Client: The target is pyrimidine/purine nucleoside phosphorylase from Acinetobacter baylyi: MSSAQFDHVTVIKKSNVYFGGLCISHTVQFEDGTKKTLGVILPTEQPLTFETHVPERMEIISGECRVKIADSTESELFRAGQSFYVPGNSLFKIETDEVLDYVCHLEG

The starting design is an antibody Fv: VH: EVQLVESGGGLVKPGGSLRLSCAASGFTFSKYKMHWVRQTPEKRLEWVATIFINPGTTYFPDSVKGRFTISRDNAKNSLYLQMNSLRAEDTAVYYCARNLLLLPGEAGFIMDVWGQGTTVTVSS VL: DIVMTQTPLSLSVTPGQPASISCKSSQRLLRYNNKYLLNWYLQKPGQSPQLLIYYASKRASGVPDRFSGSGSGTDFTLKISRVEAEDVGVYYCMQTLYDPPTFGGGTKVEIK

In silico complex, binder last:
């Protein structure tokens, strides 16, 4: 299961900023070259759309969100401790009514 | 030379169906997200459909959702638009368009190559 | 849906003179990973549209440097520093941040 921390990682100082600061993340790089992002999404007034390049597993650390994955018409609810998967070369739409902490696992 | 060539346009009555084709050449078709965009008689441009790189993710505006289907055959370098339950407002020139190849972390519908278009007229 | 409003609707320019086209969105176009998802297209007479500018300011391959894009928030501008005869046509902006992606109504540029 997921641990509460990552050890021995390189943290990239420049943040990834989306939607004017509603979503901010930092990239961490592991010794084997794999990368993850640790991020926060602030409460949304409309769905935020993110495009994927490689498959991603979005692990929710704190809070709750509603997500439409790829071309699904149904919104799914995810809370802390849960994850959702998005195919590469696709998209997802995400909403939250509270501060949301997440880890994005780039599975490529 | 990168090229997109549409075909299959024509005159059709309201409620009818039509299938458009787009033949791609000069690039690796399977690596690109692809679009259909239409231009109305009033010269307004409207996005109509998108298909992502491996066919499974497709996307449509509400105006055509449920009536139009987009598909691709990567082995034949071909893109298709199936249009059902056609209405007068679907009258337009339909363009096939390729999305610019995006790097990781990038996004957007950015049509860097367009075909010459095929005309669809929906009229009694 | 986000409405993209272009001004002027048409523009008549003496060759060699500058031209400027405005594109205003009905809602602020926030940046996606530091990029404005705002494109500009040119449709020359009898031709299909061609990409000029993406990410608000980045020229597409093969586009001359007399074309430049700028803007932020709701207000975006395409400038042609010295209009040439081959620049005649209809210019469209397009936002692609919000679903559905939408085009502006077009600005016709012609030579007088």
């Amino acid at each position: 299961m997921s641990s509460a921390q990552f050890d021995h990682v390189t943290v990239i100082k420049k943040s990834n900023v989306y939607f004017g600061g509603l979503c901010i993340s930092h990239t961490v790089q592991f010794e084997d070259g794999t990368k993850k992002t640790l991020g926060v999404i602030l409460p949304t007034e409309q769905p935020l759309t993110f495009e994927t390049h490689v498959p991603e597993r979005m692990e929710i650390i704190s809070g709750e969100c509603r997500v439409k994955i790829a071309d699904s018409t149904e919104s799914e609810l995810f809370r802390a401790g849960q994850s959702f998967y998005v195919p590469g070369n696709s998209l997802f739409k995400i909403e939250t009514d509270e501060v949301l902490d997440y880890v994005c696992h780039l599975e490529g | 030379e990168v090229q997109l060539v549409e075909s299959g346009g024509g005159l059709v009555k309201p409620g009818g169906s039509l299938r458009l084709s787009c033949a791609a050449s000069g690039f690796t078709f399977s690596k690109y997200k692809m679009h259909w965009v239409r231009q109305t008689p009033e010269k307004r441009l409207e996005w109509v459909a998108t298909i992502f790189i491996n066919p499974g993710t497709t996307y449509f505006p509400d105006s055509v959702k449920g009536r139009f289907t987009i598909s691709r055959d990567n082995a034949k370098n071909s893109l298709y638009l199936q249009m059902n339950s056609l209405r007068a407002e679907d009258t337009a020139v339909y363009y096939c368009a390729r999305n610019l190849l995006l790097l990781p972390g990038e996004a957007g519908f950015i049509m860097d190559v367009w075909g010459q278009g095929t005309t669809v007229t929906v009229s009694s | 849906d986000i409405v993209m409003t272009q001004t002027p609707l048409s523009l008549s320019v003496t060759p060699g003179q500058p031209a400027s086209i405005s594109c205003k969105s009905s809602q602020r176009l926030l940046r996606y990973n530091n990029k404005y998802l705002l494109n500009w297209y040119l449709q020359k007479p009898g031709q299909s549209p061609q990409l000029l500018i993406y990410y608000a300011s980045k020229r597409a391959s093969g586009v001359p440097d007399r074309f430049s894009g700028s803007g932020s928030g709701t207000d975006f501008t395409l400038k042609i520093s010295r209009v040439e005869a081959e620049d005649v046509g209809v210019y469209y902006c397009m936002q692609t941040l919000y679903d559905p992606p939408t085009f502006g109504g077009g600005t016709k540029v012609e030579i007088k």

How does it sit?

Consultant: All structures and binding outcomes here are computed, not measured. Numbering is sequential along each chain; HC and LC mark the antibody's heavy and light chains, and unprefixed residues are the target's.

CDR-L1 lies along target V17 to G20, with LC Y32 against Y18, F19 and F50. In CDR-H2, HC F52 covers N89, S90 and L91, while CDR-H3 meets E51 and H53. Salt bridges join HC K33 to E51 and LC D99 to K93.

Client: Is the HC T58N/A107Y mutant a gain, a loss or neutral for binding?

Consultant: A slight predicted loss. HC N58 keeps the backbone hydrogen bond to D71, and HC Y107 adds T49 to alanine's contact with E51. Despite new bonds from HC N54, HC P104 leaves H53 and HC Y59 loses its bond to K93, so the added bulk may unsettle nearby contacts.

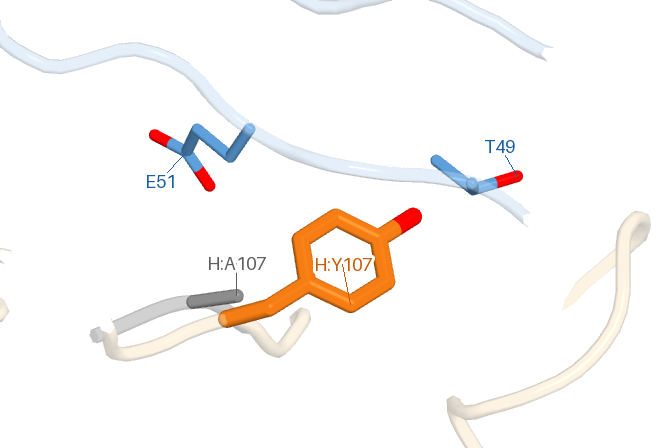
HC A107Y beside target T49 and E51, with the old side chain gray, the new one orange and target residues blue. Here and below, any dashes link polar atoms that lie close in one sampled model; the discussion ignores those that don't recur across predictions.

Client: Should HC T57K/LC N33Q bind worse than the best design so far?

Consultant: Yes, it is predicted to be far worse. HC T57 originally touches A70 and hydrogen-bonds to S90, while LC N33 pairs backbones with V17 and touches Y18. The mutant cannot be placed reliably, so contacts cannot tell us which mutation hurts.

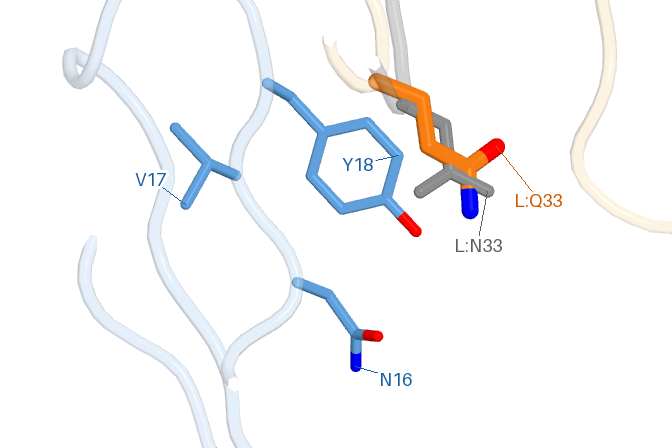
LC N33Q beside target N16, V17 and Y18.

Client: Consider HC F52L. Does it raise, lower or preserve binding?

Consultant: It lowers predicted binding. Phenylalanine spans N89, S90 and L91, whereas leucine reaches only S90. Hydrogen bonds from HC T57 to S90 and HC Y59 to K93 also go, though others form. A broad, flat ring probably covers this strand better than a branched side chain.

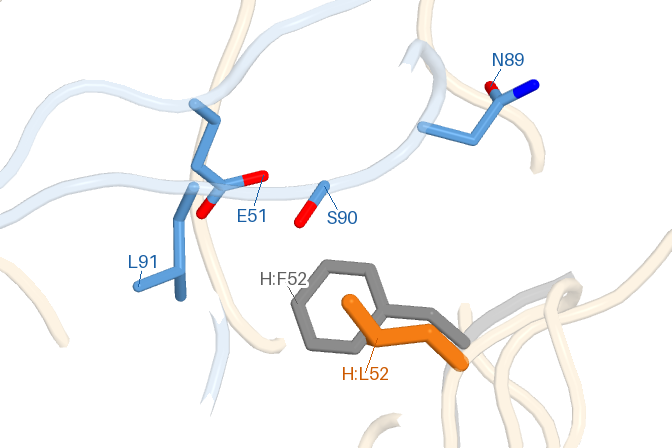
HC F52L beside target E51, N89, S90 and L91.

Client: How would you label LC N33M/P101Y: gain, loss or neutral?

Consultant: A predicted gain, making it the best design so far. LC M33 retains the V17 backbone bond and Y18 contact, and also reaches N16. In CDR-L3, LC Y101 grazes T49, where proline has no lasting contact. LC R31 gains a backbone bond to G20, while HC T58 loses its bond to D71. Either mutation could be responsible.

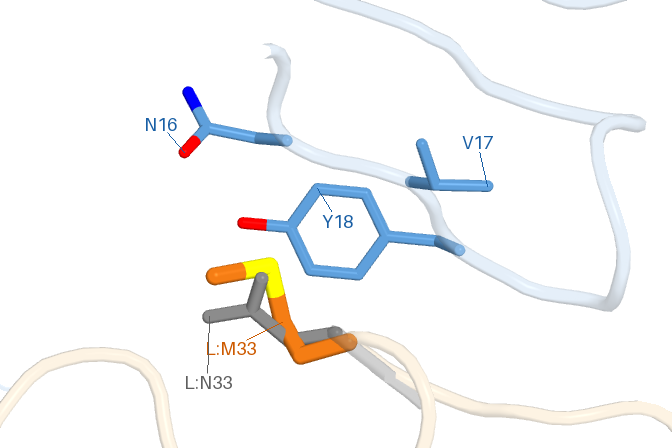
LC N33M beside target N16, V17 and Y18.

Client: We are deciding what to keep, so should HC T57Y/Y59Q/LC L97V bind worse than that design?

Consultant: Yes, it is expected to bind worse. HC Y57 adds contact with P87 but loses threonine's hydrogen bond to S90. HC Q59 keeps L91 but lets go of K93. LC V97 still touches F19, though LC Y98 no longer does. These losses may add up, but their shares are unknown.

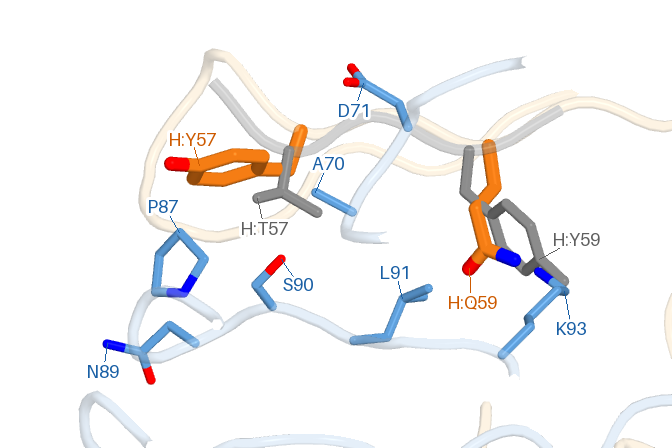
HC T57Y/Y59Q beside target A70, D71, P87, N89, S90, L91 and K93.

Client: Take HC G56S/L103E/LC M33N. Does binding rise, fall or hold?

Consultant: It roughly holds in the prediction, so these are not adopted. HC S56 brushes D71, which glycine does not, and HC 103 in CDR-H3 has no stable contact either way. LC N33 gives up N16 but keeps V17 and Y18, which may be what matters there.

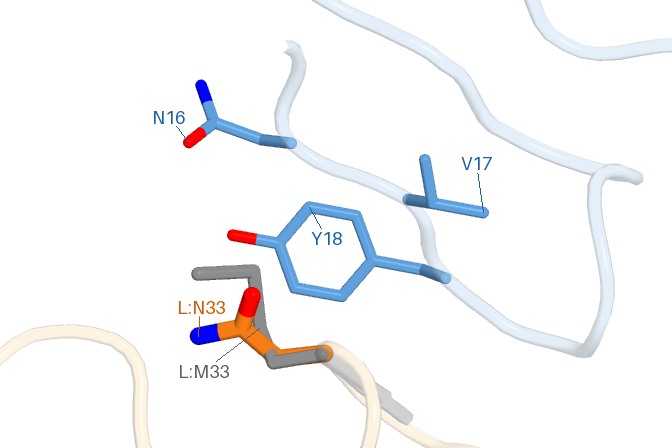
LC M33N beside target N16, V17 and Y18.

Client: Gain, loss or neutral for HC I53P/L103E/LC K58S?

Consultant: A computed gain, and all three carry forward. HC P53 rests on N89 as isoleucine does, while HC 103 and LC 58, in CDR-L2, make no lasting contact before or after. HC F52 loses contact with E51, and HC N54 its packing on N89, so contacts do not explain the gain. Proline might stiffen CDR-H2, and the other two make the antibody more negative.

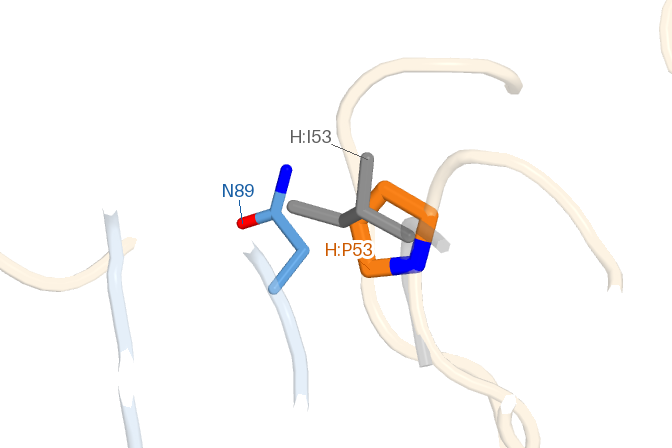
HC I53P beside target N89.

Client: Should LC M33N alone bind worse than this new best design so far?

Consultant: No, it is predicted to be about the same, and methionine stays. The N16 contact goes, as does LC Y32's bond to E51, but V17 and Y18 remain engaged. Methionine's extra reach seems dispensable, which hints that LC P101Y contributes to their earlier joint gain.

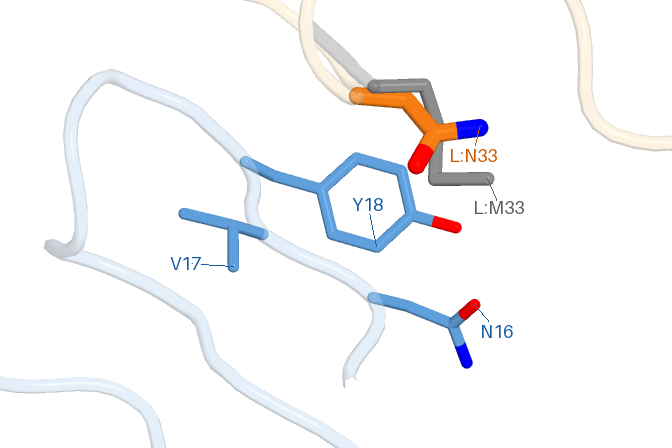
LC M33N beside target N16, V17 and Y18.

Client: Consider LC L97Y. Is binding raised, lowered or preserved?

Consultant: Lowered, by prediction. Both side chains lie against F19, but neighboring LC Y98 loses F19 and gains a hydrogen bond to Q46. The larger ring may crowd CDR-L3, trading nonpolar packing for a less useful polar contact.

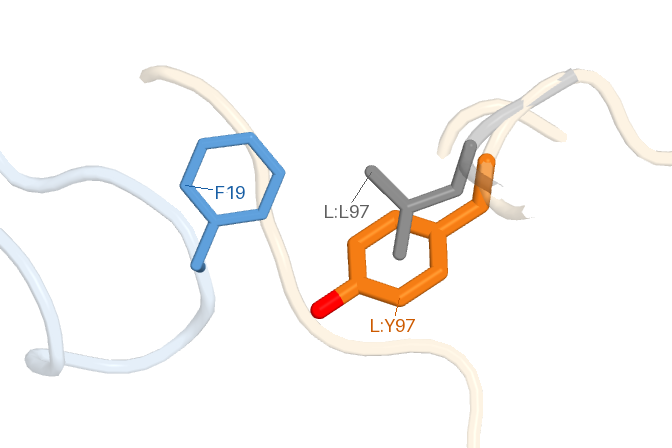
LC L97Y beside target F19.

Client: Which label fits HC P53I/LC M33N: gain, loss or neutral?

Consultant: A slight modelled loss. HC I53 still touches N89, and LC N33 again gives up N16. Since LC M33N alone is about neutral, proline probably offers a small advantage over isoleucine, perhaps through loop shape.

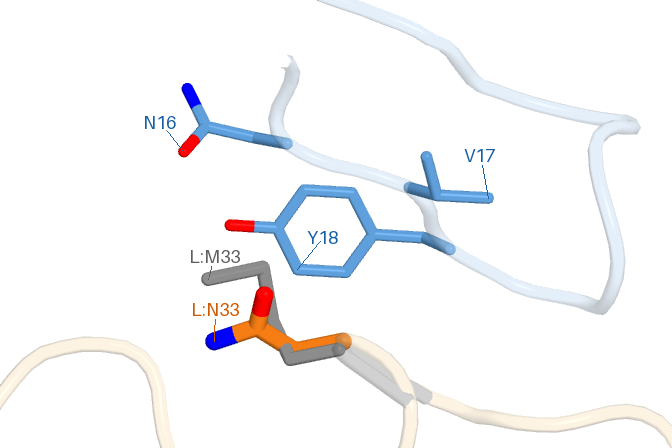
LC M33N beside target N16, V17 and Y18.

Client: Would you expect HC Y59L to bind worse than the best design so far?

Consultant: No, it is predicted to bind slightly better, and it is kept. Leucine retains L91 but gives up tyrosine's packing and hydrogen bond with K93. Meanwhile HC T57 meets D71, and HC T58 regains its backbone bond there. A smaller nonpolar side chain may let CDR-H2 settle toward D71.

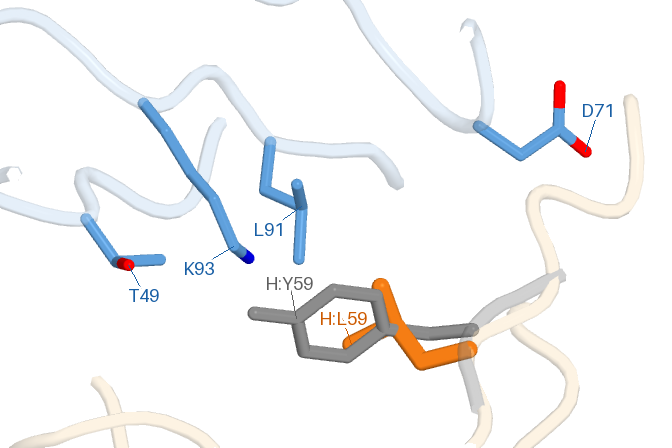
HC Y59L beside target T49, D71, L91 and K93.

Client: Does HC P53T/LC L30T raise, lower or preserve binding?

Consultant: It roughly preserves predicted binding, and neither is adopted. LC T30 keeps leucine's F19 contact and adds a hydrogen bond to the G20 backbone. HC T53 only skims N89, and neighboring backbone bonds to N89 and D71 disappear. A gain in one loop may offset a loss in the other.

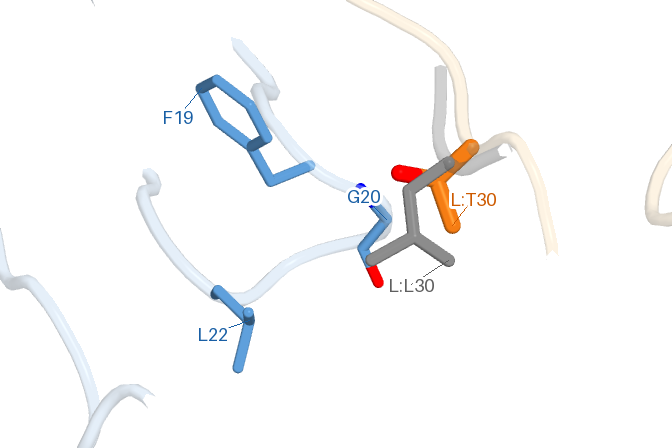
LC L30T beside target F19, G20 and L22.

Client: Label HC A107K/LC L97Q/Y98V as gain, loss or neutral.

Consultant: Neutral in the prediction, so the design is unchanged. HC K107 keeps alanine's E51 contact and hydrogen-bonds to the T49 backbone. The LC mutations reduce packing on F19 and Q46 to glancing contact. Lysine near acidic E51 may compensate, or that packing may matter little.

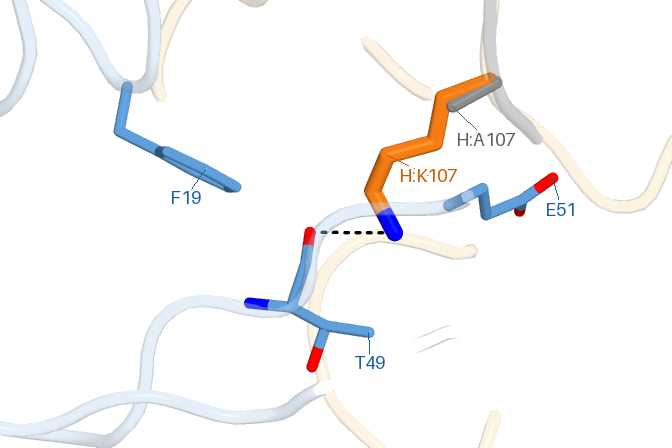
HC A107K beside target F19, T49 and E51.

Client: Should HC P104D/LC Y98Q bind worse than the best design so far?

Consultant: Yes, far worse as modelled. HC D104 loses proline's contact with H53, and HC A107 comes off E51. LC Q98 loses F19 and only grazes Q46. A new salt bridge from LC R31 to E51 does not rescue it. Since the previous mutant tolerates losing LC Y98, I suspect the aspartate, which removes proline's rigidity and adds negative charge to a loop facing E51. Neither mutation is isolated, though.

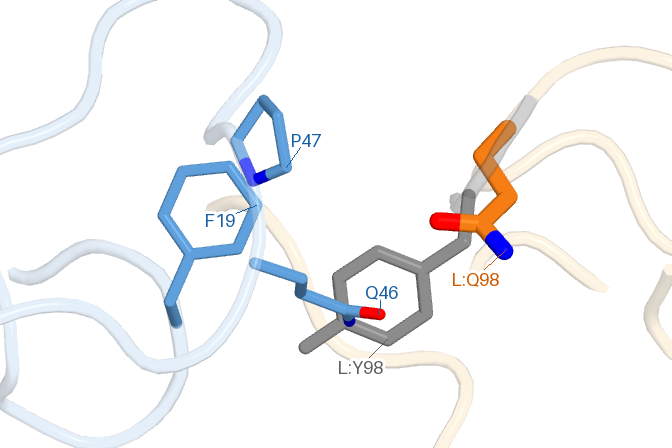
LC Y98Q beside target F19, Q46 and P47.

Client: Which design is best overall?

Consultant: The one carrying HC I53P/Y59L/L103E and LC N33M/K58S/P101Y. It is predicted to bind far better than the start, with a confidently modelled interface: VH: EVQLVESGGGLVKPGGSLRLSCAASGFTFSKYKMHWVRQTPEKRLEWVATIFPNPGTTLFPDSVKGRFTISRDNAKNSLYLQMNSLRAEDTAVYYCARNLLLEPGEAGFIMDVWGQGTTVTVSS VL: DIVMTQTPLSLSVTPGQPASISCKSSQRLLRYMNKYLLNWYLQKPGQSPQLLIYYASSRASGVPDRFSGSGSGTDFTLKISRVEAEDVGVYYCMQTLYDPYTFGGGTKVEIK

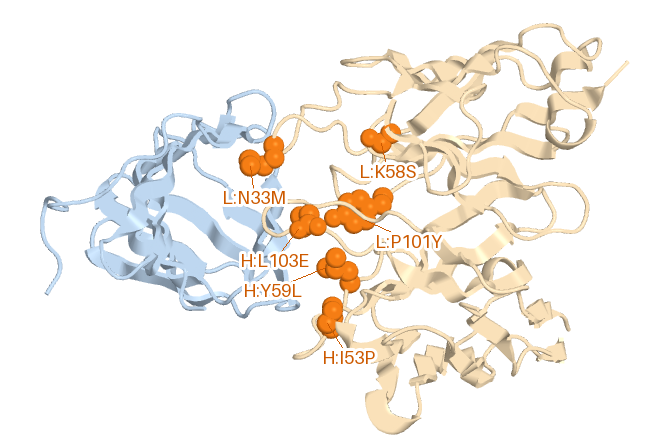
The final complex, with the target pale blue, the antibody pale orange and side chains that differ from the start as orange spheres.

Client: What does this target want from a binder?

Consultant: The predictions favor an aromatic ring at HC 52 over N89 to L91 and, by a small margin, leucine at HC 59 against L91. They probably also favor proline at HC 53 and HC 104, and a small hydrogen-bonding threonine at HC 57. LC 33 accepts asparagine or methionine, both pairing backbones with V17, and leucine suits LC 97 beside F19.

LC Y32's aromatic packing and the salt bridges from HC K33 and LC D99 appear in both starting and final designs, though no mutation probes them. HC E103, LC S58 and LC Y101 arrive only in combinations, so their individual value is uncertain.

The predictions argue against leucine at HC 52 and tyrosine at LC 97, and most strongly against the pairs HC T57K/LC N33Q and HC P104D/LC Y98Q, each of which puts a charge in place of a compact, uncharged contact residue.